Target, an SCP domain-containing protein from Alternaria (possibly one domain of it): MTTTLTSTHTMPTLTTHPAIPSRDYMEIVNEWRAKLNMEALVHDPELETNAMDAVVAGNGAETHKLNPGTFGQVIAPGKLDTFEHVFVGGWLCEIPDLPGLGDVCASQSVGWNHNGQTGHAEILTSKDYARIGCALYADVWCCDLA
Starting binder, a 75-residue miniprotein: MELEDEPDLPRIFRDDSPSTREEALELGREFIRAQEEYARRRGLELEILEQEVVPVPNGRYRFQVRFRFRPRRSR

Folding the sequences together gives this model.
Amino acid sequence: MTTTLTSTHTMPTLTTHPAIPSRDYMEIVNEWRAKLNMEALVHDPELETNAMDAVVAGNGAETHKLNPGTFGQVIAPGKLDTFEHVFVGGWLCEIPDLPGLGDVCASQSVGWNHNGQTGHAEILTSKDYARIGCALYADVWCCDLA
Amino acid sequence: MELEDEPDLPRIFRDDSPSTREEALELGREFIRAQEEYARRRGLELEILEQEVVPVPNGRYRFQVRFRFRPRRSR
Repeated sequence: MTTTLTSTHTMPTLTTHPAIPSRDYMEIVNEWRAKLNMEALVHDPELETNAMDAVVAGNGAETHKLNPGTFGQVIAPGKLDTFEHVFVGGWLCEIPDLPGLGDVCASQSVGWNHNGQTGHAEILTSKDYARIGCALYADVWCCDLA
Repeated sequence: MELEDEPDLPRIFRDDSPSTREEALELGREFIRAQEEYARRRGLELEILEQEVVPVPNGRYRFQVRFRFRPRRSR
């Protein structure tokens, strides 16, 4: 049997370093927005609530749930301390030639299978969104944008 | 004061796009329902300017919509 496994967003096993509290996800989002020469996104607690509702409803699955006020949504497996690997490797590196990524996708894409998708990167680099909120539940990250 | 028209909002792209046109249409209906409720809560009307299902690589489909919110007229 030959099937392309699984979720398109398989996480690698984290290695070697002791657990360290992650930076706030908004700091990571906006550091990378700046590297991509884009305006910072504004944290929106209602979008964060929508993201939490989606990951709770999915309960470990990467199932979309589109609530009022969410105009874009990205979902991938991850843990509290892996948000940057999810955001960059799982999502942005779907389009590795995005200006501003440099060579980061060579390492950041390790453990990810994008399966030919570009939609996460398109949403996260769209100029039509100004606000973001993200949530983690049952080893799934979700970010809602508007 | 009535709210001003919102600018055009982006088409939505799904990164785990459905494998059939019917699945993409169903997701599009979910999106539109959600934004009709969003508009209702704010005294606005949702106007759909364009909607379509677009094929994407690997045999998948993506729902796309161009839309805006308009002030609800008094009745």
Nothing here was measured at the bench: the structures and the effects on binding are all computed predictions.

Take the starting binder as the reference. On its first strand, Ile12 packs against the target's Phe71. On its first helix, the side chain of Glu30 hydrogen-bonds to the backbone of the target's Leu66 and rests on that residue. What happens if Ile12 to Glu and Glu30 to Gln are made together? Predicted binding is improved, and both changes are carried into the new reference. The backbone of Glu12 now hydrogen-bonds to Asp128 and Tyr129 of the target, while Gln30 keeps both of Glu30's contacts with Leu66. The new backbone bonds probably help, but the pair was tried only together, so neither change can claim the gain.

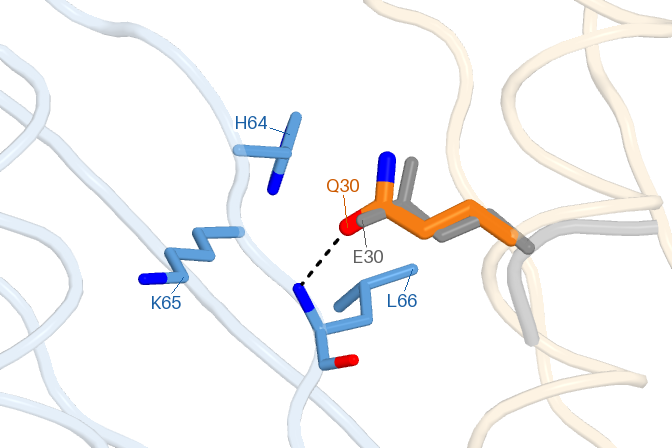
Glu30 to Gln in the binder, with the old side chain in gray, the new one in orange and the target's His64, Lys65 and Leu66 in blue. These views use one predicted model apiece and draw its polar contacts as dashes; the text counts only contacts that most of the models share.

Asn58 sits in a binder loop, where it packs against the target's Asn115 and hydrogen-bonds to it, including to its backbone. Would a long, positively charged side chain serve better, as in Asn58 to Arg? The variant scores level with the reference, which stays as it was. Arg58 still lies against Asn115 but makes no hydrogen bond to it. Perhaps the larger side chain's packing makes up for the lost bonds.

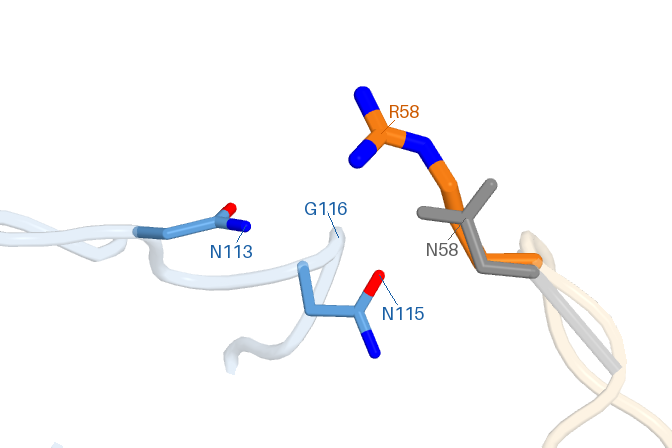
Asn58 to Arg in the binder, near the target's Asn113, Asn115 and Gly116.

How much do two neighbors on the first strand matter? The next variant trims both, Glu12 to Ala and Phe13 to Ala. Glu12 offers its backbone to Asp128 and Tyr129, and Phe13 packs against the target's Leu66 and Gly72. This variant scores below the reference. Ala12 keeps only the backbone bond to Tyr129, and Ala13 makes just slight contact with Phe71 and Tyr129. Nearby, Arg14 no longer packs against the target's Glu122, and Asp16 loses its contacts with Gln117 and the backbone of Thr118. The loss of a large aromatic side chain is a likely contributor, though the two changes cannot be separated.

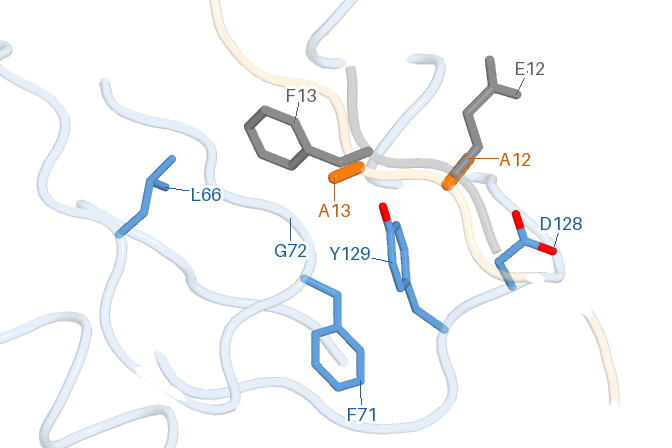
Glu12 to Ala and Phe13 to Ala in the binder, near the target's Leu66, Phe71, Gly72, Asp128 and Tyr129.

Asp16, in the loop after that strand, packs against Gln117, and its side chain hydrogen-bonds to the backbone of Thr118 and Gly119 in the target. Does its negative charge matter, or would the similarly sized but neutral side chain of Asp16 to Asn do? Predicted affinity is lower. Asn16 only packs against Gly119, and both hydrogen bonds are gone. Since size hardly differs, the lost charge is the likelier cause.

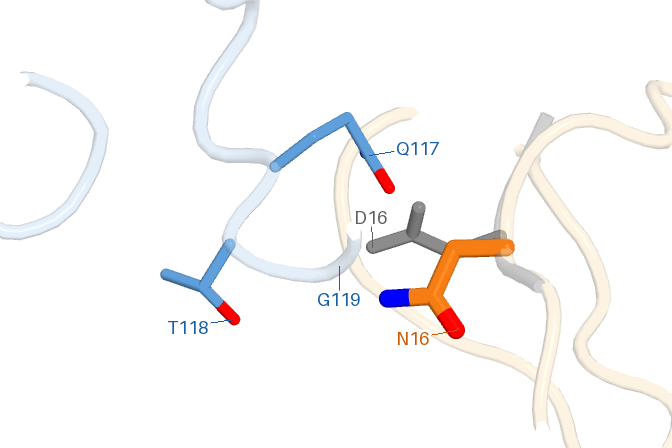
Asp16 to Asn in the binder, near the target's Gln117, Thr118 and Gly119.

Now consider Ser17 to Leu with Gln30 to His. Ser17, in the same loop, hydrogen-bonds to the target's His64; Gln30 holds the backbone of Leu66 and packs there. Can the interface absorb both? By the score, the variant is inferior to the reference. The binder shifts on the target: Leu17 packs against Gln117, His30 finds no lasting partner, and the binder's Pro57 picks up contacts with Gly116 and Gln117. Meanwhile Glu12 loses its bond to Asp128, Phe13 its packing on Gly72, and Asp16 its bond to Thr118. Losing polar contacts at both changed positions may weaken the fit, but the shares are unknown.

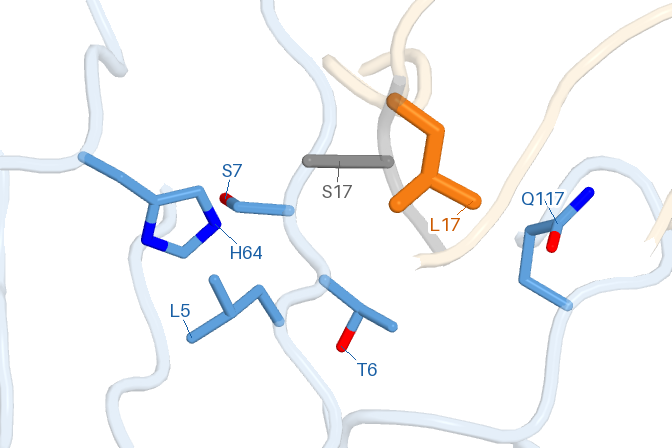
Ser17 to Leu in the binder, near the target's Leu5, Thr6, Ser7, His64 and Gln117.

Gln35, on the first helix, does two jobs: its side chain hydrogen-bonds to the backbone of Gly69 and Thr70, and it packs against Phe71. With so much greasy surface nearby, is Gln35 to Ile a sensible exchange? The modelled interaction gets much weaker. Ile35 still packs against Phe71, but the hydrogen bonds to the target's loop vanish, as they must with a purely hydrocarbon side chain. Packing alone does not seem to pay for them.

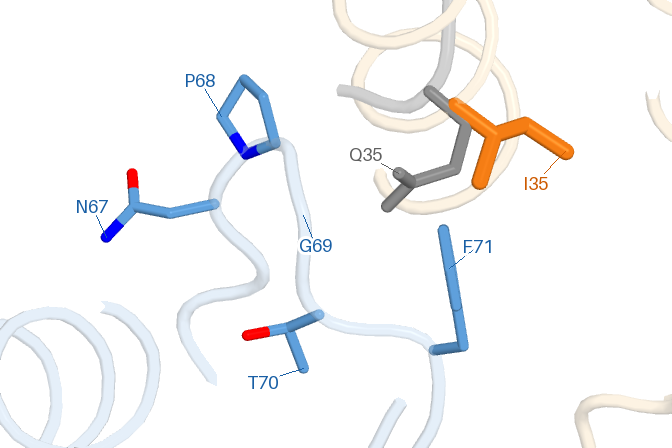
Gln35 to Ile in the binder, near the target's Asn67, Pro68, Gly69, Thr70 and Phe71.

Two changes that add bulk come next: Asp15 to Glu and Ala34 to Leu. Asp15, on the first strand, hydrogen-bonds to His64 and packs against it. Ala34, on the helix, nestles against the target's Asn67 and Pro68. Does more reach bring more binding? This variant falls far below the reference. Glu15 keeps both contacts with His64, and Leu34 even adds packing on Leu66. Elsewhere, though, Glu12 loses its backbone bond to Asp128 and its acid now lies near that like-charged residue, while Arg14 and Asp16 give up packing on Glu122 and Gln117. Extra bulk may be disturbing a close fit, at one position or both.

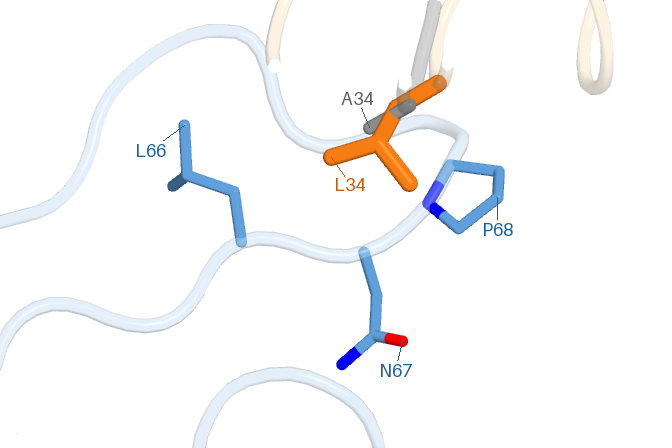
Ala34 to Leu in the binder, near the target's Leu66, Asn67 and Pro68.

Position 34 can be tested alone, with a flexible side chain in place of the branched one: Ala34 to Met. Does flexibility rescue the added size? Predicted binding is reduced, though less severely than in the previous pair. Met34 touches Leu66, Asn67 and Pro68, one residue more than Ala34 does, yet Asp16 loses its hydrogen bond to the backbone of Thr118. More contact is not better contact here, probably because the space suits a small residue.

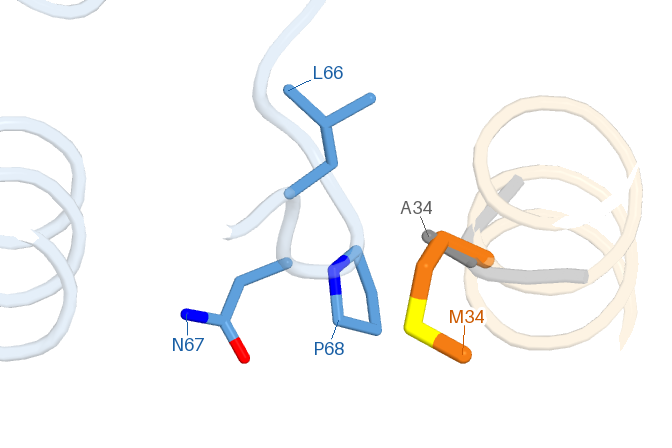
Ala34 to Met in the binder, near the target's Leu66, Asn67 and Pro68.

Phe31, also on the first helix, packs against both Leu66 and Phe71 of the target. Would another greasy side chain without a ring, Phe31 to Met, do the same work? The variant is inferior by the score. Met31 still lies against Leu66 but no longer reaches Phe71, and Asn58 loses its packing on Asn115. An aromatic ring seems better suited to meeting the target's own ring.

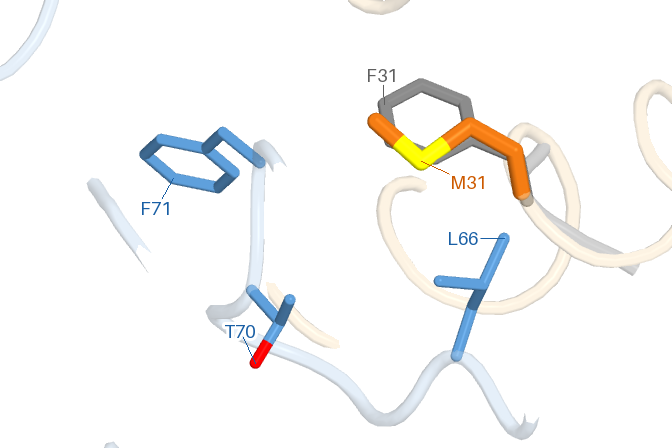
Phe31 to Met in the binder, near the target's Leu66, Thr70 and Phe71.

What if the strand's end is altered more boldly, with Phe13 to Pro and Asp16 to Tyr? Phe13 packs against Leu66 and Gly72, and Asp16 grips Thr118 and Gly119 while resting on Gln117. The score drops below the reference's. The whole binder moves: Pro13 lands among Gly90, Trp91, Trp112, His114 and His120, and Tyr16 packs against His64. Glu12 trades its backbone bonds to Asp128 and Tyr129 for a hydrogen bond to Asn115, and Arg11 leaves Phe71. Proline's poor fit within strands may contribute, as may the loss of Asp16's charge.

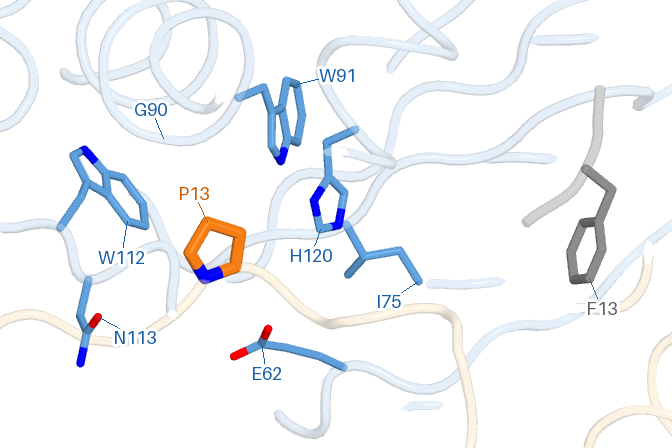
Phe13 to Pro in the binder, with the old binder laid onto the new pose, near the target's Glu62, Ile75, Gly90, Trp91, Trp112, Asn113 and His120.

Gln30 to Tyr and Asn58 to Lys enlarge two contact points at once. Gln30 bonds to the backbone of Leu66 and packs on it; Asn58 bonds to and packs against Asn115. Is a broader footprint an advantage? Predicted affinity is lower. Tyr30 keeps the bond to Leu66 and adds packing on Lys65, while Lys58 keeps only its packing. Arg62, on the binder's third strand, also loses a hydrogen bond to Thr118. These contacts do not settle the cause, though the similar Asn58 to Arg was harmless, which casts some suspicion on Tyr30.

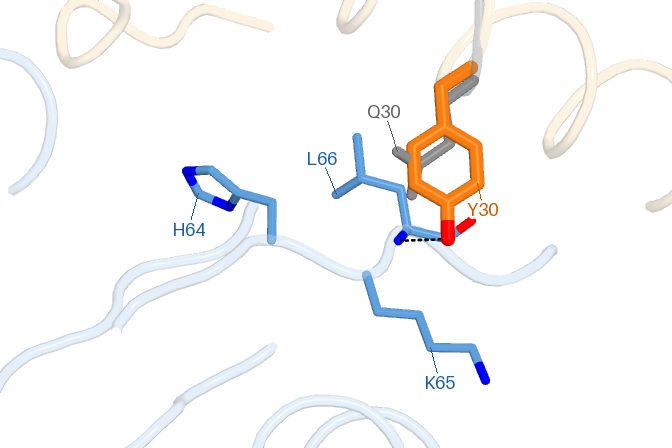
Gln30 to Tyr in the binder, near the target's His64, Lys65 and Leu66.

Arg60, on the third strand, hydrogen-bonds through its side chain to the backbone of Asn115 and packs against Gln117. How costly is shortening it, Arg60 to Asn? The score is essentially unchanged, and the reference stands. Asn60 only grazes Gln117, Arg14 loses packing on Glu122, and Arg62 loses its bond to Thr118. The prediction evidently places little weight on these contacts, perhaps because they lie toward the edge of the interface.

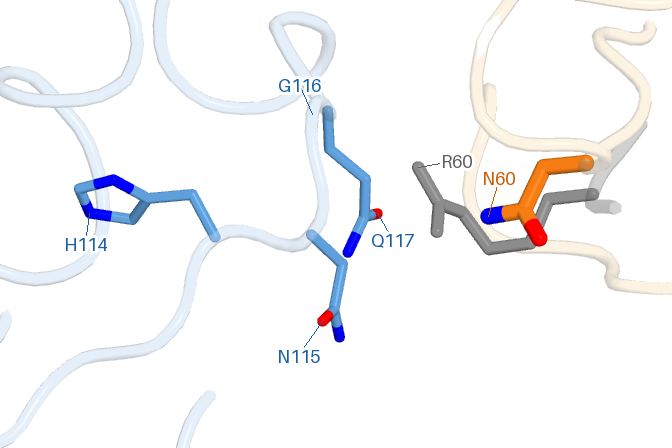
Arg60 to Asn in the binder, near the target's His114, Asn115, Gly116 and Gln117.

Next, charge is placed at two positions: Glu12 to Arg and Phe31 to Glu. Glu12 contributes backbone bonds to Asp128 and Tyr129; Phe31 packs against Leu66 and Phe71. Can the binder hold its place? It scores far below the reference, and the model no longer settles on a reliable placement, so no new contacts can be read. An acid where a ring met greasy residues is a plausible culprit, but the pair does not isolate it.

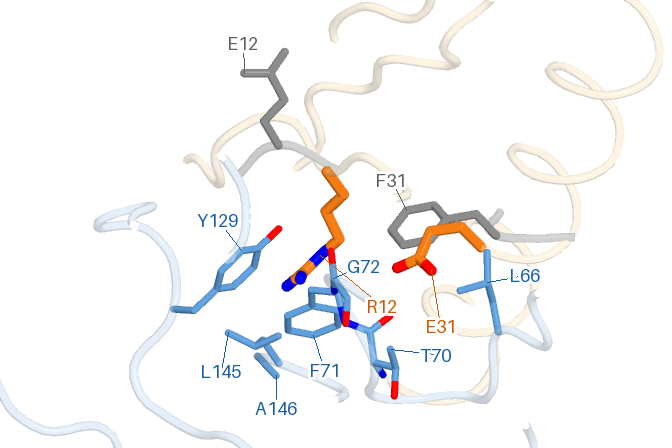
Glu12 to Arg and Phe31 to Glu in the binder, laid onto the earlier design's pose, near the target's Leu66, Thr70, Phe71, Gly72, Tyr129, Leu145 and Ala146.

Arg41, farther along the first helix, rests against the target's Pro68. What does Arg41 to His do? Predicted binding is unchanged, so the reference is kept. His41 has no lasting contact with the target, which suggests that Arg41's packing on Pro68 adds little.

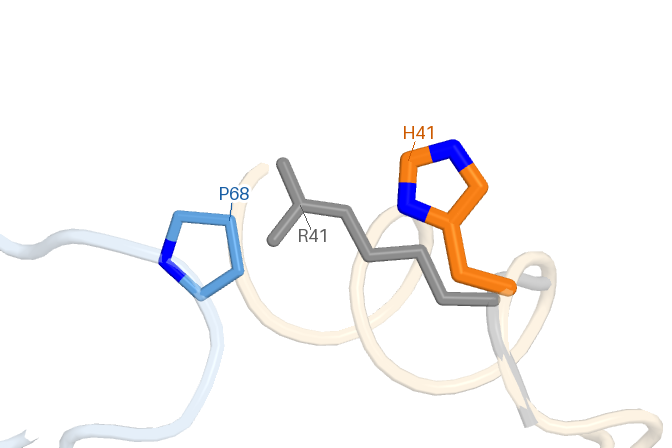
Arg41 to His in the binder, near the target's Pro68.

Phe69, on the third strand, packs against the target's Phe71. Phe69 to Tyr keeps the ring and adds one hydroxyl group. Is so small a change tolerated? The variant scores far below the reference. Tyr69 still packs against Phe71, and the only recorded loss is Asp16's bond to the backbone of Thr118. A polar group may be unwelcome in this greasy patch, but the contacts do not account for so large a drop.

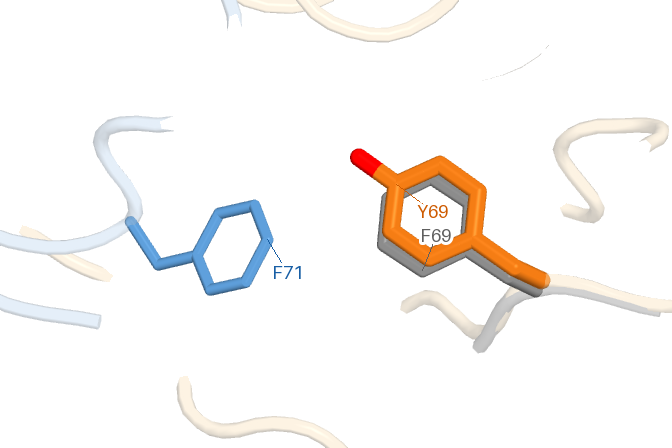
Phe69 to Tyr in the binder, near the target's Phe71.

The same exchange can be made elsewhere on that strand, Phe63 to Tyr, where Phe63 has no steady contact with the target. Can a residue outside the interface matter? This variant is superior by the score, and Tyr63 joins Glu12 and Gln30 in the new reference. Tyr63 does not touch the target either, but Arg14's side chain gains a hydrogen bond to the backbone of Glu122. The effect is presumably indirect; the contacts do not show how it arises.

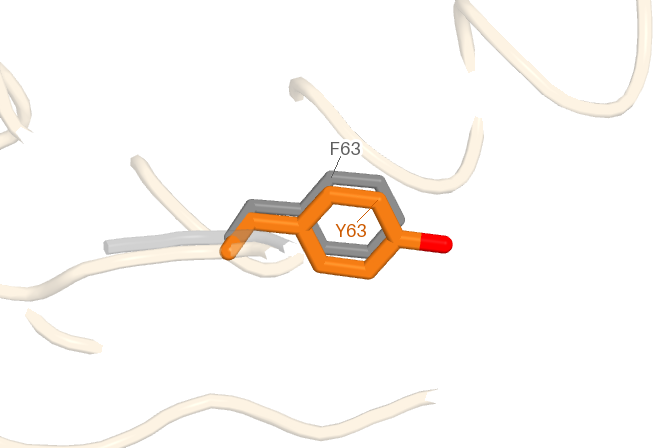
Phe63 to Tyr in the binder, with no target residue close enough to be drawn.

Finally, Asp16 to Glu is paired with Gln35 to Met. Asp16 still bonds to the backbone of Thr118 and Gly119 and packs on Gln117; in this reference Gln35 bonds to the backbone of Asn67, Gly69 and Thr70 and packs on Phe71. Do a longer acid and a flexible greasy chain preserve those roles? The modelled interaction gets far weaker. The binder shifts, Glu16 barely meets His64 and Gln117, and Met35 packs against Pro68, Gly69 and Phe71 without any hydrogen bond. Arg14 also loses its bond to Glu122. Met35's inability to replace the lost bonds is a likely factor, though Glu16 may share the blame.

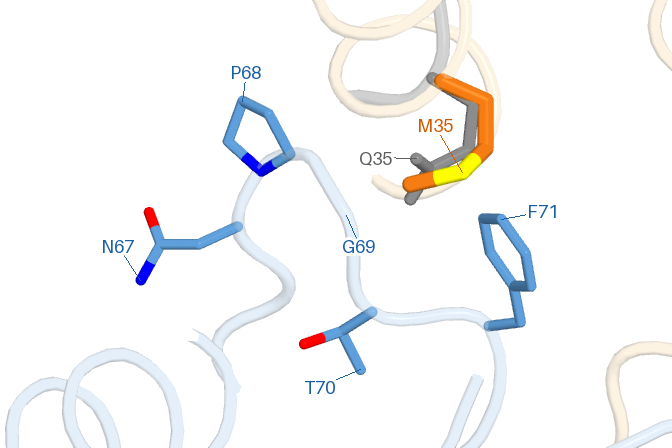
Gln35 to Met in the binder, near the target's Asn67, Pro68, Gly69, Thr70 and Phe71.

The best design overall is therefore the starting binder with Ile12 to Glu, Glu30 to Gln and Phe63 to Tyr, and it scores far above the start.
Final design: MELEDEPDLPREFRDDSPSTREEALELGRQFIRAQEEYARRRGLELEILEQEVVPVPNGRYRYQVRFRFRPRRSR

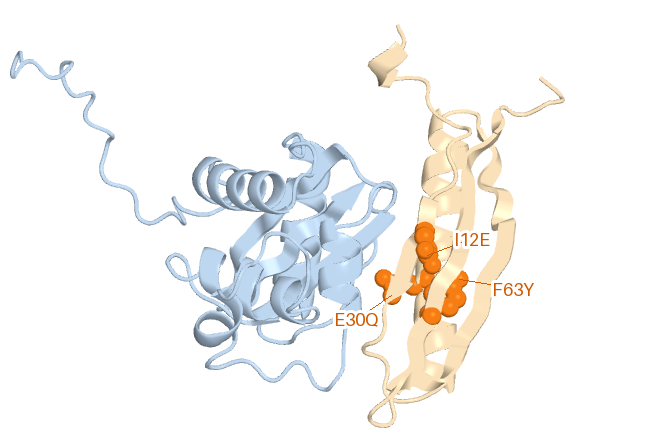
The whole final complex, with the target in pale blue, the binder in pale orange and the side chains that differ from the start as orange spheres.

What, then, does this target want from a binder? The predictions favor aromatic packing around its Leu66 and Phe71, joined to hydrogen bonds with the exposed backbone of its loops. Phe31 and Phe69 serve the first need: methionine at 31 and even tyrosine at 69 do worse. Phe13 probably belongs with them, though its replacements were tried only in pairs. Gln35 serves the second need and should stay able to hydrogen-bond; isoleucine fails alone, and methionine fails in a pair. Asp16 is best kept as a short acid, since asparagine alone is worse and both glutamate and tyrosine sit in losing pairs. Position 34 favors small alanine over added bulk.

Glu12 and Gln30 arrived together, so their separate worth is uncertain, but every later pair that altered either one lost ground. Tyr63 helps without touching the target, for reasons that remain unclear. Positions 41, 58 and 60 look more forgiving, each accepting a single change at no predicted cost. Above all, the predictions advise against trading backbone hydrogen bonds for greasy packing, or counting extra contacts as a gain in themselves.